# Editing a nanobody against a RES domain-containing protein

A loop glycine, with no side chain to shield its backbone, sits in the binding site on our target, a RES domain-containing protein from Cytophagales.

Target sequence: MLMYRLVQAAFRHEPLSGEGAARYGGRWNPKGVSLLYTTESPALSLLEILVHLNLNRIPEYFLVTLEVPDSMRTYRSEDLPKGWQSVGNAHPLPSQTFLLEWLMRPDRLLVEVPSAILPIMSNYLINPRHPLFSDCRVVNSELLAIDERLYDAGRR

Starting nanobody (VHH): EVQLVESGGGLVEAGGSLRLSCVASGLTSEIILMAWFRQVPGQEREFVSHIIWAVDSTYYADSVKGRFTISRDNAKNAMYLQMNELKPDDTAVYYCAAVRVITGPVDRPESYDFWGQGTQVTVSS

All structures and binding changes here are computational predictions, not experimental observations. Numbering is sequential along each chain and follows no antibody scheme. Each variant edits the current lead, initially the starting nanobody, and is compared with it.

## I102Y and V106L

Problem: In CDR3, I102 forms backbone hydrogen bonds with target G32, S34 and R129 and rests against V33 and M104. Binder V106 grazes target M104 and R105. What happens when both are enlarged?

Solution: Predicted affinity is lower. No reliable pose emerges, so contacts cannot explain why.

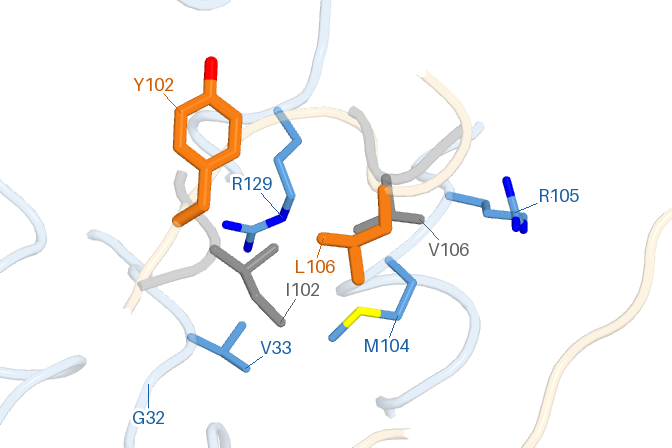
I102Y and V106L are overlaid on the earlier pose near target G32, V33, M104 and R105, with old side chains gray, new ones orange and target residues blue. Throughout, dashed lines are the polar contacts of just the one model drawn; the discussion ignores those that don't recur across predictions.

## V106L

Problem: V106 only skims target M104 and R105. What does leucine do on its own?

Solution: Computed binding goes down. The pose is uncertain, but this edit is unfavorable even without I102Y.

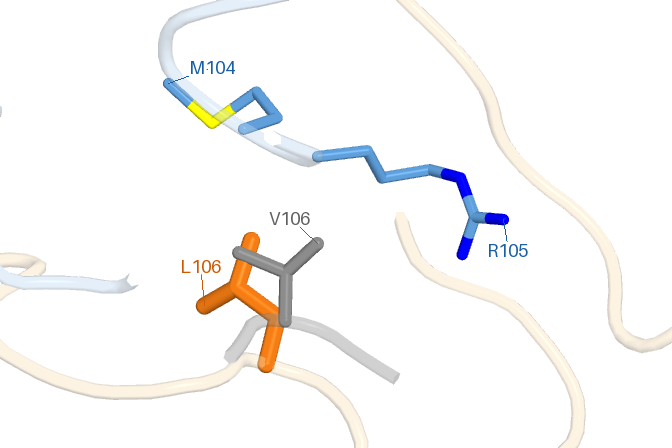
V106L is shown beside target M104 and R105.

## R100K and V106Y

Problem: In CDR3, R100 hardly reaches target G32, and V106 lightly brushes target M104 and R105. How do lysine and tyrosine compare?

Solution: The pair is expected to enhance affinity and enters the current lead. K100 remains marginal, while Y106 lies against target M104 and R105. Binder V101 gains contact with target A22, and binder Y59 loses its hydrogen bond to target R105. A flat ring may cover those long side chains better than valine or leucine, though neither edit is isolated.

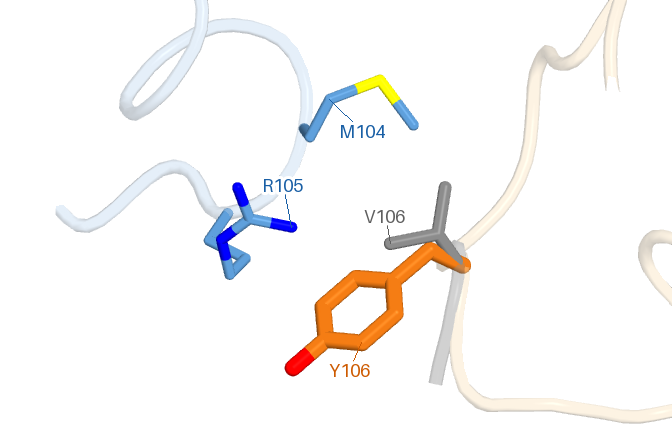
V106Y appears with target M104 and R105.

## K100R and I102V

Problem: K100 grazes target G32, while I102 nestles against target V33 and M104. What follows from restoring arginine and trimming isoleucine?

Solution: Predicted affinity is much lower. V102 still makes backbone hydrogen bonds but loses both nonpolar contacts. Valine is probably too short, although K100R may contribute.

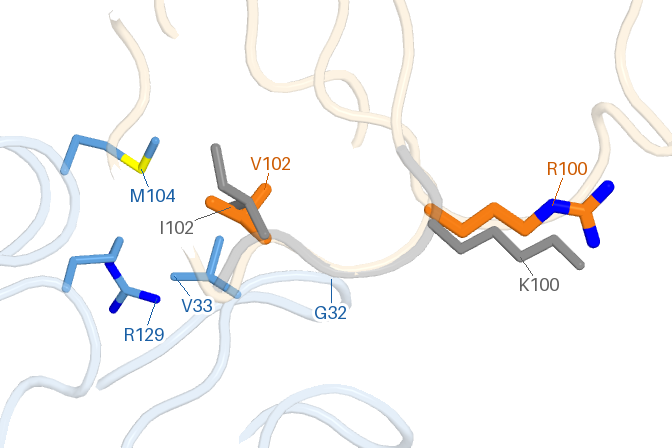
I102V and K100R are drawn with target G32, V33, M104 and R129.

## I32M and V101Y

Problem: I32 in CDR1 contacts target K31 and G32, and V101 in CDR3 meets target A22. How do a flexible chain and a ring fare?

Solution: Computed binding goes up, and both edits are kept. M32 preserves the loop contacts, while Y101 spans target E19, A22 and R23. Binder I52 also reaches target V33, and binder T103 hydrogen-bonds to target S34. Broader coverage of the helix plausibly helps, but the credit cannot be divided.

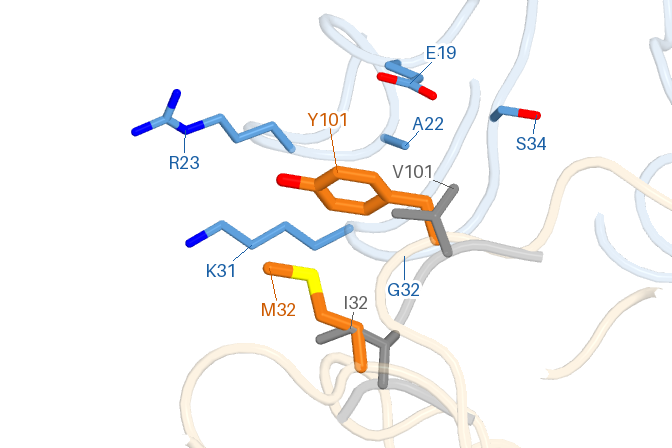
V101Y and I32M are shown among target E19, A22, R23, K31, G32 and S34.

## I52W

Problem: I52 in CDR2 sits against a nonpolar patch of target V33, L100 and M104. What does tryptophan do here?

Solution: It is predicted to weaken binding greatly. Without a dependable pose, crowding by the bulky ring is only a guess.

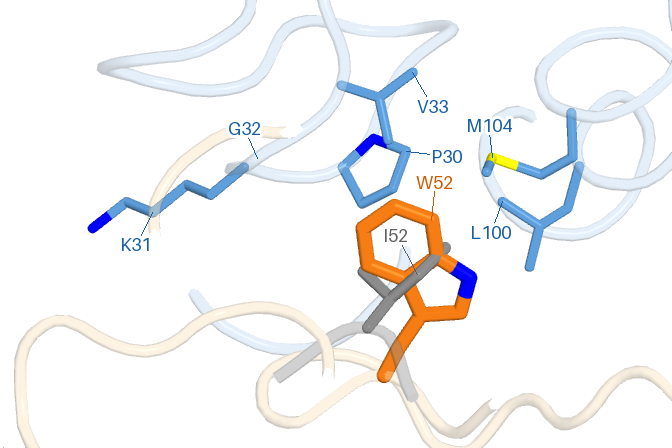
I52W appears near target V33, L100 and M104.

## Y101K

Problem: Y101 covers target E19, A22 and R23. How does a positive charge behave beside this helix?

Solution: The predicted effect is strongly negative, and the pose is unresolved. Lysine could pair with target E19, but losing the ring and approaching target R23 may cost more.

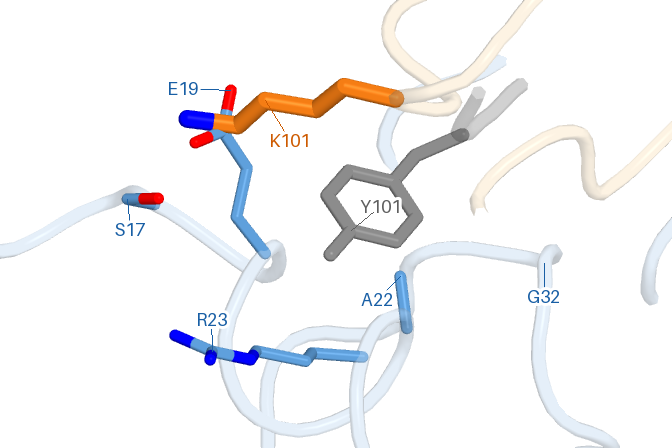
Y101K is overlaid on the earlier pose beside target E19, A22 and R23.

## K100E

Problem: K100 makes only glancing contact with target G32. What does reversing its charge do?

Solution: Predicted affinity is higher, making this variant the current lead. E100 forms a salt bridge with target R23, while binder Y101 trades contact with that arginine for target G32. Pairing opposite charges is the likely benefit.

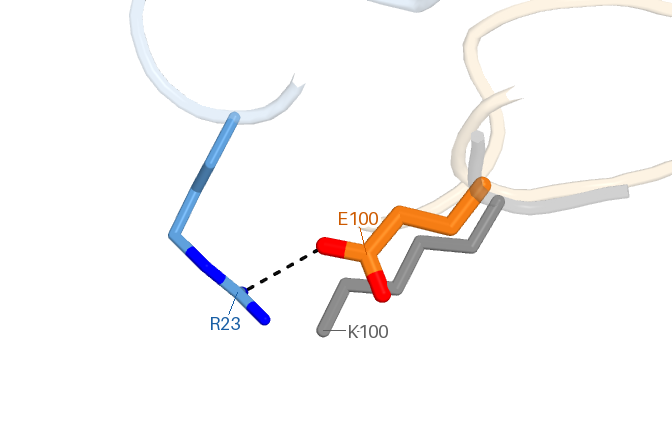
K100E is shown with target R23.

## M32E

Problem: M32 rests on target K31 and G32. What happens with glutamate beside that lysine?

Solution: Computed binding goes down sharply. No trustworthy pose is available, but stripping water from a carboxylate here might outweigh any attraction to the lysine.

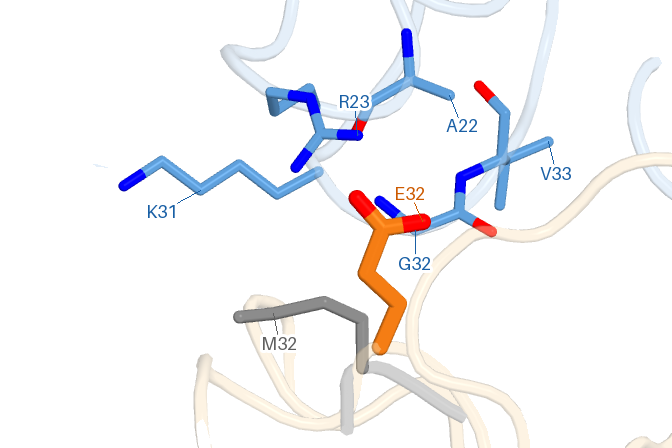
M32E is overlaid on the earlier pose near target K31, G32 and V33.

## Y59F and Y106F

Problem: Y59 in CDR2 leans on target R105, and Y106 contacts target M104 and R105. Does removing both hydroxyls matter?

Solution: The pair is expected to reduce affinity. F106 retains its contacts, but F59 scarcely reaches target R105, and binder I102 loses target M104. One or both hydroxyls may help position the loops.

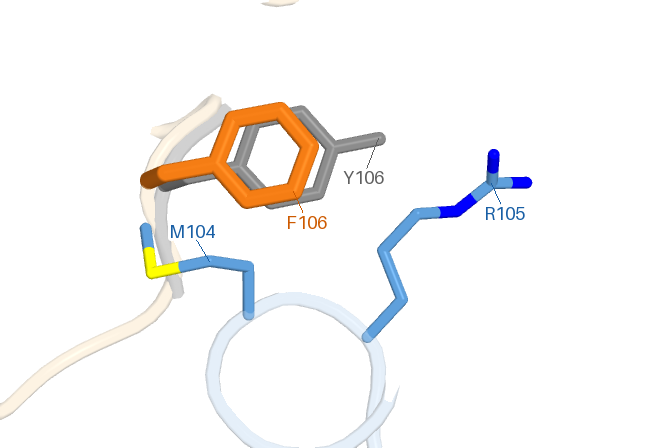
Y106F is drawn beside target M104 and R105.

## V55T

Problem: V55 in CDR2 touches target P30 and P92. What does exchanging a methyl for a hydroxyl do?

Solution: Predicted affinity is far lower. T55 still meets both prolines, binder H50 gains target M104, and binder I52 loses target V33. These shifts hardly explain so large a drop, but a hydroxyl may be poorly satisfied between nonpolar rings.

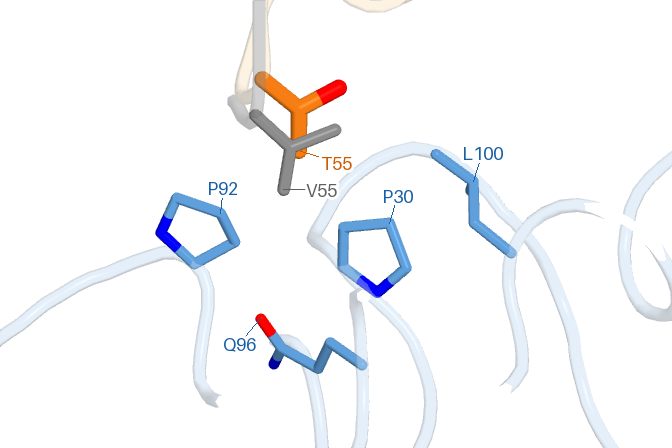
V55T appears with target P30, P92, Q96 and L100.

## L33M and A54S

Problem: L33 in CDR1 grazes target M104, and A54 in CDR2 rests against target K31. How do methionine and serine compare?

Solution: The predicted effect is positive, and both edits join the current lead. M33 remains peripheral, while S54 keeps contact with target K31 and hydrogen-bonds to its backbone. That bond is a plausible reason, though A54S is never tested alone.

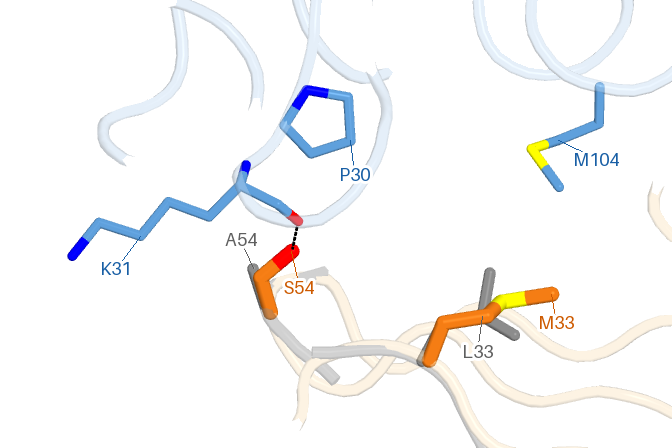
A54S and L33M are shown with target P30, K31 and M104.

## M32A and M33I

Problem: M32 lies along target K31 and G32, while M33 skims target M104. What comes of shortening one and branching the other?

Solution: This variant is predicted to weaken binding. Both new residues make only faint contact. Binder Y101 gains a hydrogen bond to target E19, but binder I52, S54 and I102 lose packing against target V33, K31 and M104, respectively, suggesting a looser fit overall.

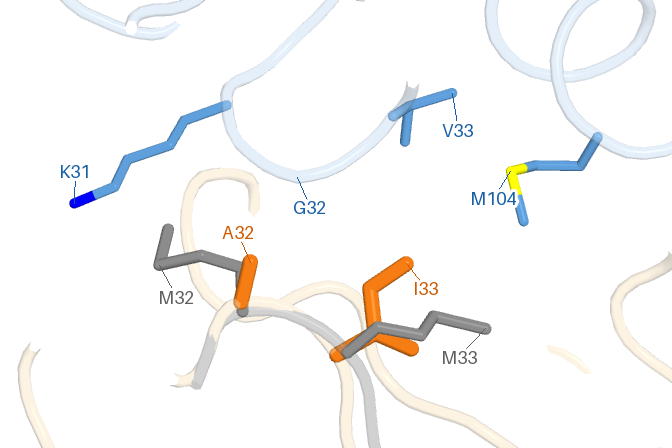
M32A and M33I are drawn near target K31, G32, V33 and M104.

## E100D and Y101F

Problem: E100 pairs with target R23, and Y101 contacts target E19, A22 and G32. What do two conservative edits do?

Solution: Predicted affinity is about the same, and the current lead stays. D100 loses the salt bridge, while F101 keeps the ring's contacts and adds target R23. The two changes may offset each other.

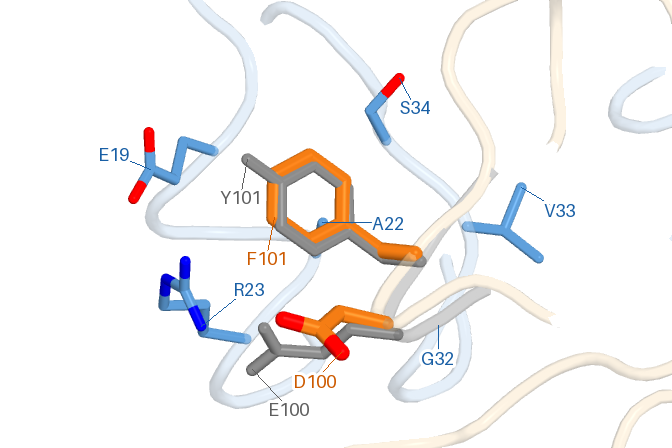
Y101F and E100D appear with target E19, A22, R23 and G32.

## Y59A and E100R

Problem: Y59 lies against target R105, and E100 forms a salt bridge with target R23. What follows from removing the ring and reversing the charge?

Solution: The edits are expected to reduce affinity greatly. A59 has no stable contact, and R100 merely brushes target G32. Binder Y101 loses target G32, and binder T103 loses its bond to target S34. Giving up interactions with both target arginines probably contributes.

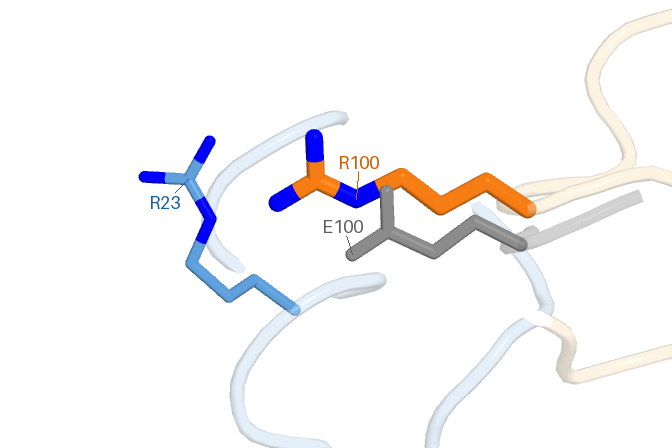
E100R is shown beside target R23.

## What the target wants from a binder

The best design is the variant that introduces L33M and A54S. It also carries I32M, R100E, V101Y and V106Y relative to the start. Its predicted affinity is far higher than the starting nanobody's, and its interface is modelled with confidence.

Final sequence: EVQLVESGGGLVEAGGSLRLSCVASGLTSEIMMMAWFRQVPGQEREFVSHIIWSVDSTYYADSVKGRFTISRDNAKNAMYLQMNELKPDDTAVYYCAAVEYITGPYDRPESYDFWGQGTQVTVSS

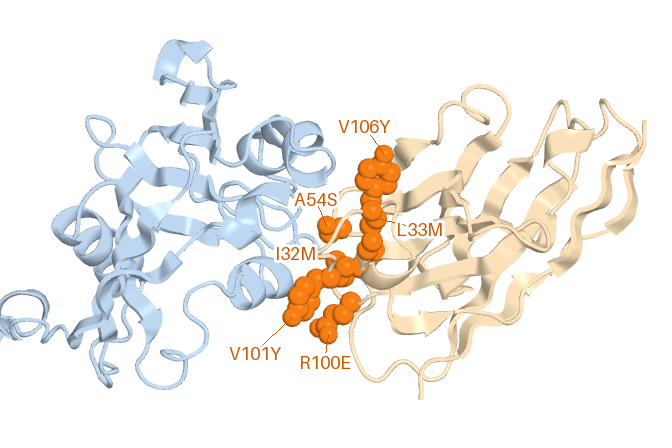
The final complex shows the target in pale blue and the binder in pale orange, with side chains that differ from the start as orange spheres.

The predictions favor a nonpolar core of closely fitted side chains: binder I52 and I102 against target V33 and M104, V55 against target P30 and P92, and M32 along target K31 and G32. They also favor aromatic rings, with position 101 on the target helix at E19 and A22, and tyrosines at 59 and 106 beside target R105.

Specific polar contacts complete the modelled interface. The binder's I102 backbone bonds to target G32, S34 and R129, and its acidic E100 pairs with target R23. Binder S54, T103 and H50 hydrogen-bond to the target's K31 backbone, S34 and R105, respectively.

The predictions disfavor tryptophan at binder position 52, threonine at 55, glutamate at 32, lysine at 101 and leucine at 106. With less certainty, because the edits come in pairs, they also argue against resizing I102, cutting M32 or Y59 down to alanine, removing both hydroxyls at 59 and 106, or returning arginine to 100.